Interviewer: What is the starting design, and how does it sit on its target?

The target is a bacterial DUF2188 domain-containing protein: MEIVEIHSRDFWFKIVEFLQQNWALINVDESHKATIYFISDTSKVFDKITYSSKDEARNALRRNGFRRFAEDKEAQKFIDPPRPPYKIGNHPNGPRSSSGKFWLS

The starting binder is a nanobody: DVQLVESGGGVVQPGGSLRLSCVASGYTFSKLRLGWYRQAPGKEREKVAHIISSRFTDYADSAKGRFTISRDESKNTVYLQMNSLRPEDTAAYYCRARIPSTGREYWGQGTLVTVSS

Predicted complex (target, then binder):
């Protein structure tokens, strides 16, 4: 079972079908490319998308209905981010729930 | 261990209303993922409604527009308001709690709802 090393804890989240939680963390590499890792509420990394910058990755998250967890006090009361280790796996609702019905690049 | 106690079931005429209550104990109430399920005689248990918070609710198609799930943090209670009841709503209704981090789920013993003329 492959572990994905993600250092950021600046979570983004979206509530999808059956009240499942899609979480996201952005990892920026040395060339300033930003990979969004999508994480289930059971700490499985089920998808990833790379953008040319952190700002583009953040804009894509906002465009697709993700909210920054640190800015949502009601969500903080009722849900908690997935805990490491983050391992490659599948979303509980299957592939069609990975980033929503349609991902807007 | 989470304990769940349902109440509020009874016999009503078609078109009537009932409010089911489920008191939860044994865990931090706000962190429970709560829901109502039902099981009619000879049928499988089915989802009626789930709630994370007032902003995040989910309903079975059969319940939409007629049933409302809610929670009261001060009373550790989740409710199911059932309006416009039909004979096909006759079932044992069960409260369900799930702890998302562990996947553990807990069930109440159920409360009976009978809708008949």

Designer: Structures and binding effects alike are computational predictions here, never measurements. Numbering runs sequentially along each chain, without an antibody scheme. The binder's CDR1 and framework meet the target's Gln76 to Asp80 stretch, and CDR1 also reaches target Phe18. CDR2 lies against the target's Ile15, Leu19, Asp72 and Glu74.

Interviewer: The first trial is Arg33Gln, in CDR1. How well does the binder bind afterwards?

Designer: Probably better, so this becomes the best design so far. Arginine hydrogen-bonds to the backbone of target Phe18, whereas glutamine only grazes target Leu19, Gln21 and Asp41. Binder Lys31 gains packing on target Phe78. A shorter, neutral side chain may let the loop settle more comfortably.

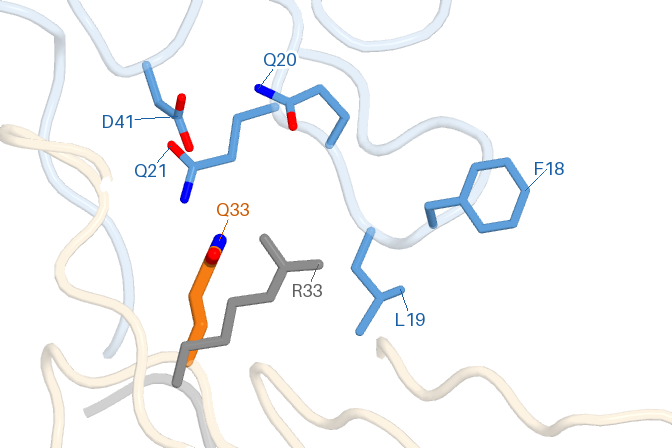
Arg33Gln near target Phe18, Leu19, Gln21 and Asp41, with the old side chain gray, the new one orange and target residues blue. These views use one predicted model apiece and draw its polar contacts as dashes; the text goes by what most predictions agree on, which may be fewer bonds.

Interviewer: What's the binding outcome of Phe56Trp, in CDR2?

Designer: A predicted improvement, and it is carried forward. Phenylalanine rests on target Ile15, while tryptophan also reaches Phe13 and Ala75. The larger ring plausibly covers more of this hydrophobic patch. Binder Lys31 also gains a hydrogen bond to the backbone of target Ile79.

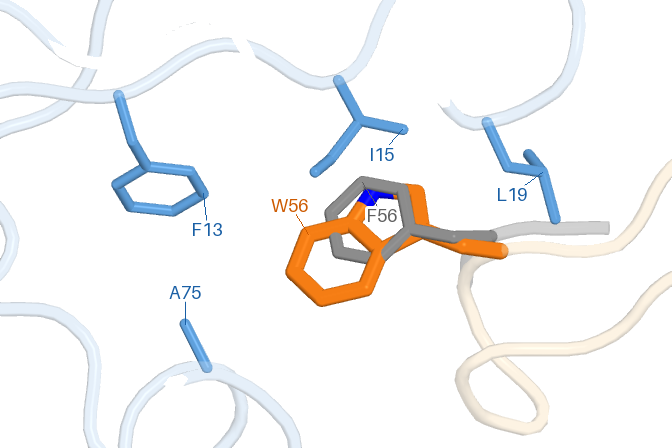
Phe56Trp with target Phe13, Ile15, Leu19 and Ala75.

Interviewer: Would you expect Arg55Ser, next door, to destabilise the complex?

Designer: Yes, it is likely destabilised, so arginine stays. Although close to the target's positive Arg67, it forms salt bridges with Asp72 and Glu74. Serine offers just a hydrogen bond to Glu74. Binder Ile52 and Ser53 gain packing and Lys31 loses some, but the missing charge pairing probably matters more.

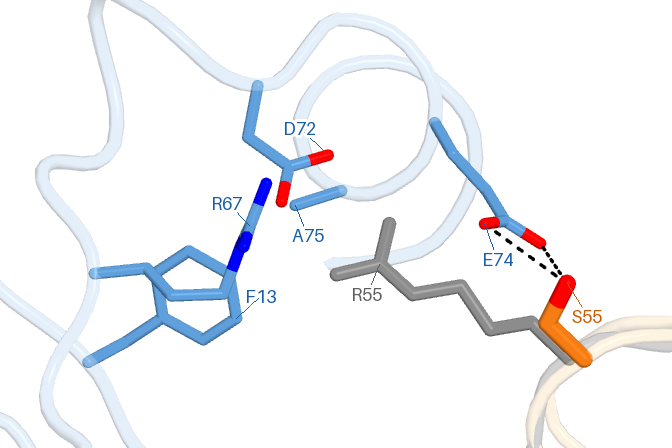
Arg55Ser with target Arg67, Asp72 and Glu74.

Interviewer: How does the binder fare after Ser30Trp, in CDR1?

Designer: It probably binds far less well. In the best design so far, serine hydrogen-bonds to the backbone of target Lys77 and lies against Phe78. Tryptophan yields no reliable model of the complex, so crowding is only an inference.

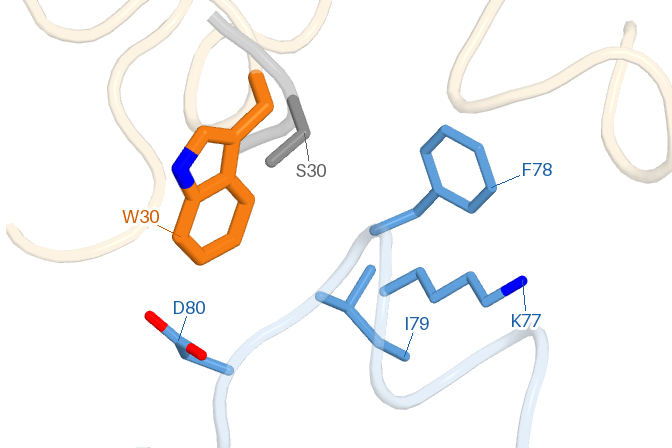
Ser30Trp with target Lys77, Phe78, Ile79 and Asp80.

Interviewer: What does Pro100Ala, in CDR3, do to binding?

Designer: No meaningful shift is predicted, and proline stays. Both residues sit against target Asp41, suggesting that this contact doesn't need proline's rigid ring.

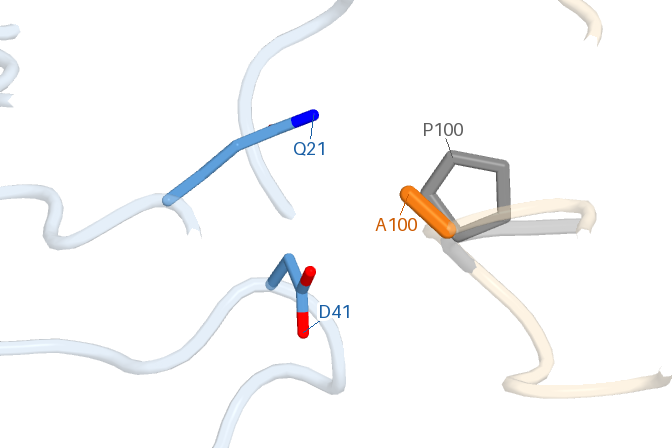
Pro100Ala with target Gln21 and Asp41.

Interviewer: Would Lys31Tyr, in CDR1, destabilise the complex?

Designer: Yes, severely, according to the prediction. Lysine hydrogen-bonds to the backbone of target Gln76, Lys77 and Ile79, packs along Lys77, Phe78 and Asp80, and forms a salt bridge with Asp80. Tyrosine leaves the binder's placement uncertain. A neutral ring presumably cannot replace a positive tip among backbone oxygens.

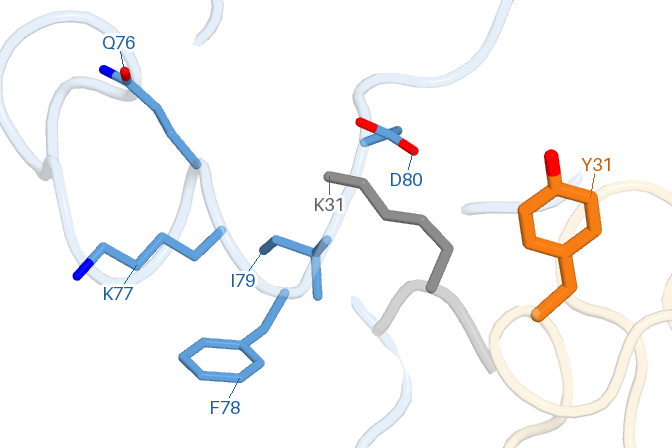
Lys31Tyr with target Gln76 through Asp80.

Interviewer: And how well does it bind with Lys31Arg?

Designer: Probably less well, so lysine remains. Arginine preserves the backbone hydrogen bonds and the salt bridge, but loses the packing on target Lys77 and Phe78. Shape seems to matter alongside charge.

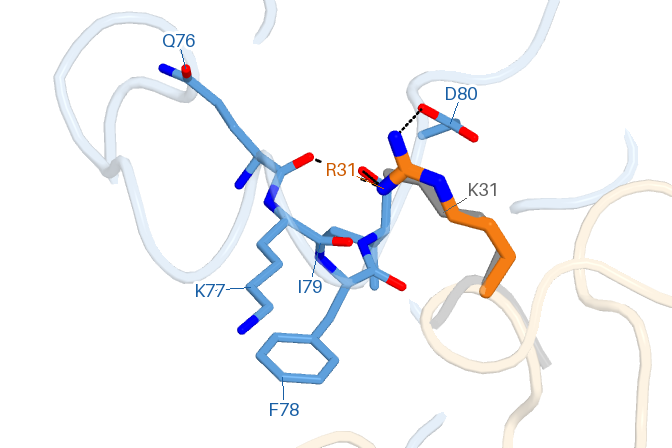
Lys31Arg with target Gln76 through Asp80.

Interviewer: What's the outcome of Ser30Val?

Designer: A predicted reduction in binding. Valine packs against target Lys77 and Phe78 but lacks serine's hydrogen bond, and binder Lys31 loses its bond to target Ile79. Nonpolar contact apparently doesn't repay those losses.

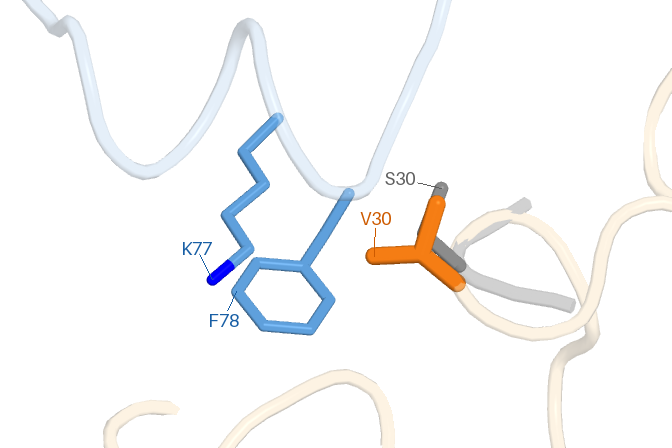
Ser30Val with target Lys77 and Phe78.

Interviewer: Would you expect Ile52Glu, in CDR2, to make the complex less stable?

Designer: Yes, likely much less stable. Isoleucine nestles against target Ile15 and Leu19, and with glutamate no convincing arrangement emerges. Placing a charge against those hydrophobic side chains is probably costly.

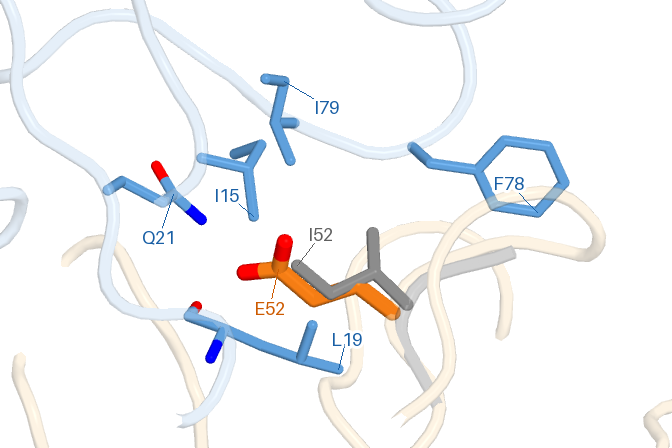
Ile52Glu, overlaid on the earlier design's pose, with target Ile15, Leu19, Phe78 and Ile79.

Interviewer: How well does it bind after Ile52Trp?

Designer: Probably far less well, again without a trustworthy placement, so isoleucine stays. Hydrophobicity alone seems insufficient: the space beside target Ile15 and Leu19 may be too tight for tryptophan.

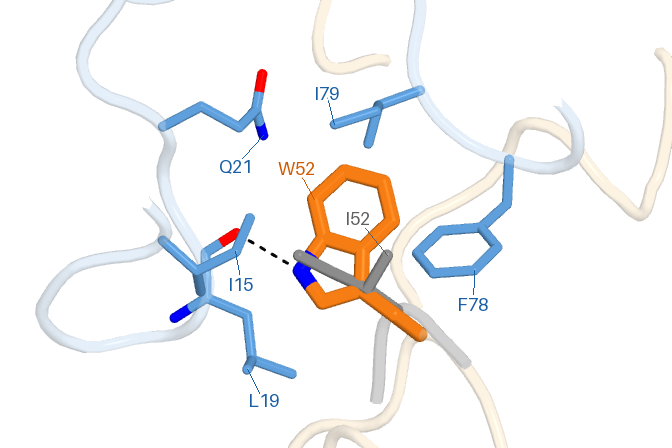
Ile52Trp with target Ile15, Leu19, Phe78 and Ile79.

Interviewer: What happens to binding with Ser30Gly?

Designer: It is predicted to weaken. Glycine loses the hydrogen bond and hardly reaches target Lys77 or Phe78, while binder Lys31 loses its hold on target Phe78 and Ile79. Taken with valine and tryptophan, this suggests that serine's small hydroxyl-bearing side chain helps position the loop.

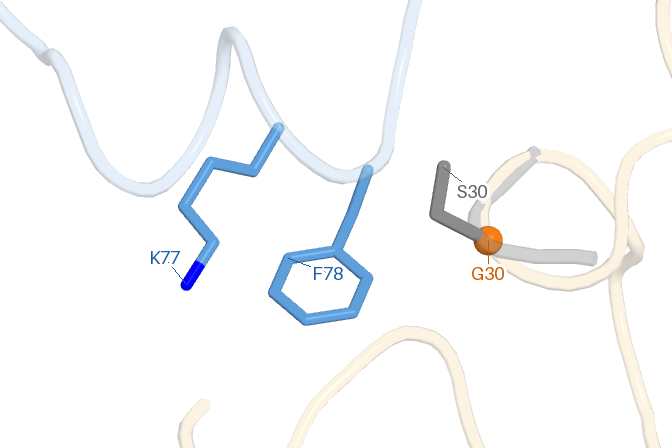
Ser30Gly with target Lys77 and Phe78.

Interviewer: Would Thr57Ala, in CDR2, destabilise the complex?

Designer: Yes, it likely would, and threonine is kept. Both residues merely brush target Leu19, so the contacts don't explain this result.

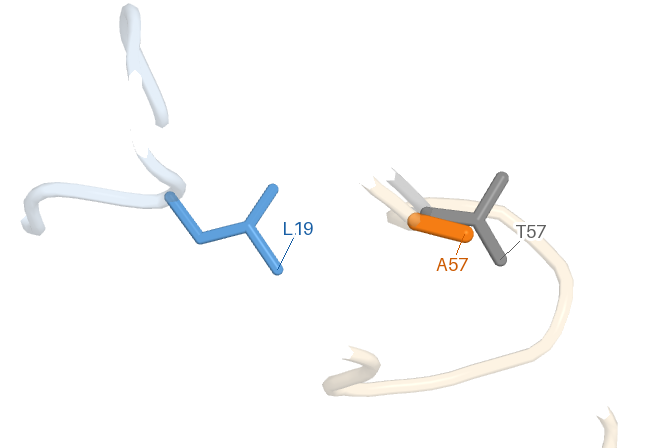
Thr57Ala with target Leu19.

Interviewer: After Lys31Asp, how well does the binder bind?

Designer: Probably far less well, and no dependable complex is modelled. Aspartate would bring a short, negative side chain to where lysine meets target Asp80 and backbone oxygens, plausibly turning attraction into repulsion.

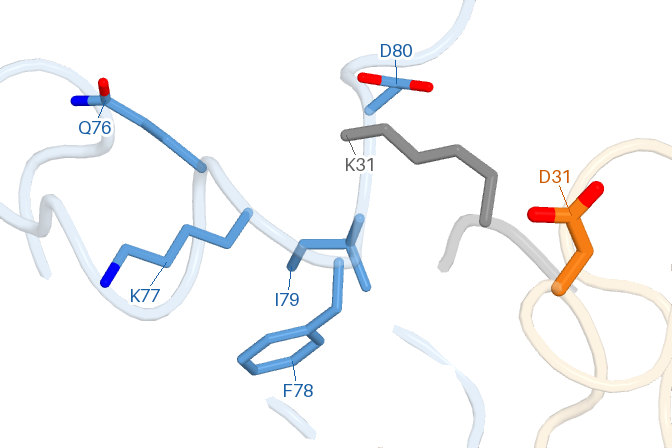
Lys31Asp with target Gln76 through Asp80.

Interviewer: What's the binding outcome of Lys31Trp?

Designer: A large predicted reduction, with the binder's position unresolved. Like tyrosine, tryptophan is bulky and cannot form the salt bridge to target Asp80. Lysine stays, apparently because it is both slender and positive.

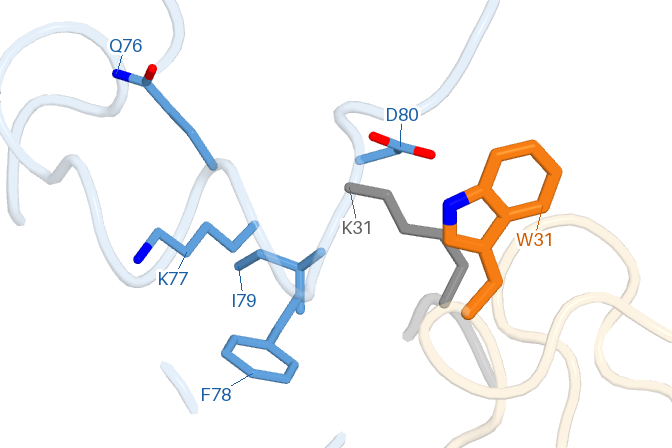
Lys31Trp with target Gln76 through Asp80.

Interviewer: Do you expect Arg55Tyr to destabilise the complex?

Designer: Yes, greatly. Tyrosine still leans on target Glu74, but the salt bridges to Asp72 and Glu74 vanish, as does binder Ser30's hydrogen bond to target Lys77. New packing of binder Lys47 on target Phe18, and binder Ile52 on target Phe78, doesn't appear to compensate.

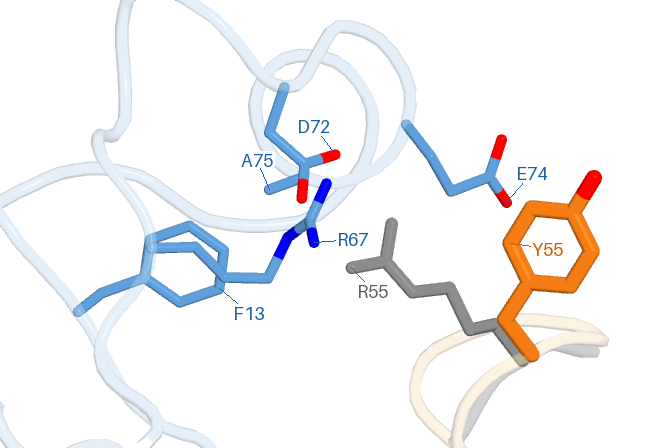
Arg55Tyr with target Arg67, Asp72 and Glu74.

Interviewer: How is binding after Arg55Phe?

Designer: Probably far weaker, so arginine remains. Phenylalanine retains only the packing on target Glu74. Every replacement tried here loses the salt bridges, and serine may suffer least because it still hydrogen-bonds to Glu74.

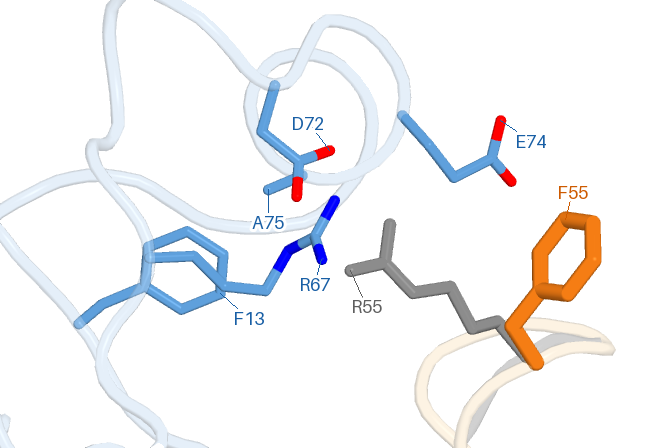
Arg55Phe with target Arg67, Asp72 and Glu74.

Interviewer: What's the outcome of Arg98Ala, in CDR3?

Designer: A predicted improvement in binding, making this the best design so far. Arginine's salt bridge to target Asp41 goes, and alanine packs on target Phe18 and Leu19. Binder Gln33 now rests on Phe18 and hydrogen-bonds to Leu19's backbone and to Gln21. Meanwhile binder Ile52 leaves target Ile15 and Leu19, and binder Trp56 leaves target Phe13. Removing the long side chain may allow a closer fit that outweighs these losses.

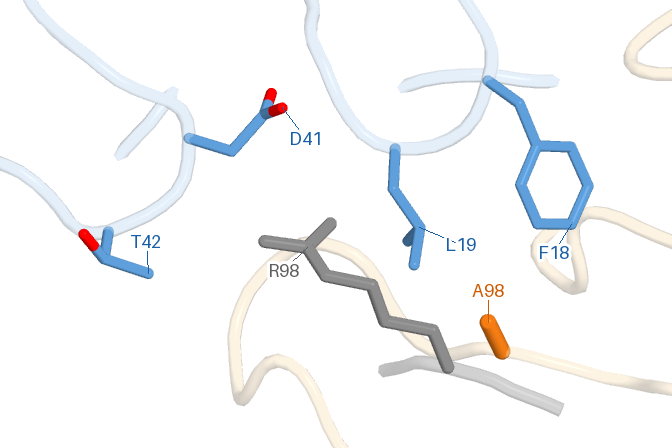
Arg98Ala with target Phe18, Leu19, Asp41 and Thr42.

Interviewer: Would you expect His50Leu, in CDR2, to destabilise the complex?

Designer: Yes, likely by a wide margin, so histidine stays. Its ring lies against target Phe18, whereas leucine gives no credible docked structure. Histidine's flat shape or its polarity may be needed, but this trial cannot separate them.

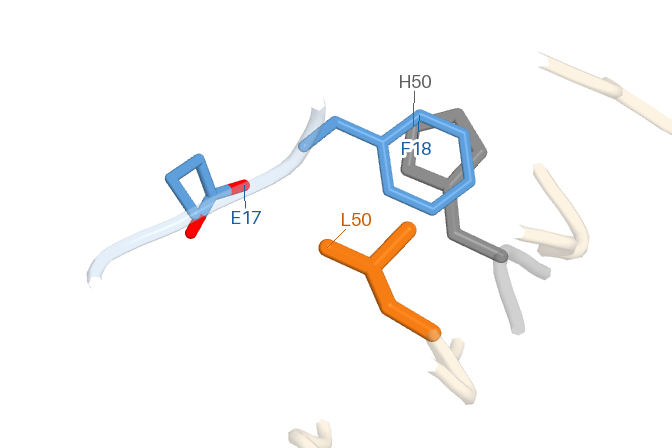
His50Leu with target Glu17 and Phe18.

Interviewer: Which design comes out best overall?

Designer: The one carrying Arg33Gln, Phe56Trp and Arg98Ala. It is predicted to bind far better than the start, with a confidently modelled interface.

Its sequence is: DVQLVESGGGVVQPGGSLRLSCVASGYTFSKLQLGWYRQAPGKEREKVAHIISSRWTDYADSAKGRFTISRDESKNTVYLQMNSLRPEDTAAYYCRAAIPSTGREYWGQGTLVTVSS

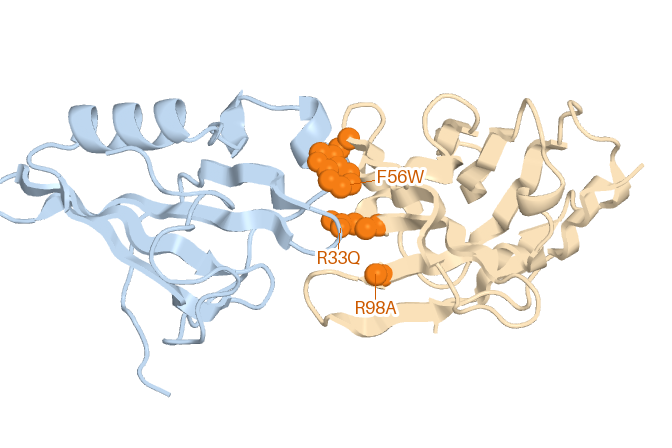
The final complex, with the target pale blue, the binder pale orange and the side chains that differ from the start as orange spheres.

Interviewer: So what does this target want from a binder?

Designer: The predictions favor positive side chains facing its acidic spots: binder Lys31 at target Asp80 and the nearby backbone, and binder Arg55 at target Asp72 and Glu74. Small hydroxyl-bearing residues suit this region too, with binder Ser30 bonding to target Lys77, and binder Ser53 and Ser54 to target Glu74. Framework Arg71 and Glu73 flank target Phe78.

Around target Phe18 and Leu19, they favor close packing from the binder's neutral Gln33, small Ala98 and His50 ring, even at the price of a salt bridge. Binder Trp56 supplies a broad aromatic surface over target Ile15, Glu17 and Phe18. Binder Ile52 and Thr57 are worth keeping, while position 100 tolerates alanine.

They argue against replacing Lys31, even with arginine, losing the charge at 55 or the hydroxyl at 30, putting leucine at 50 or glutamate at 52, and placing bulky rings at 30, 31, 52 or 55.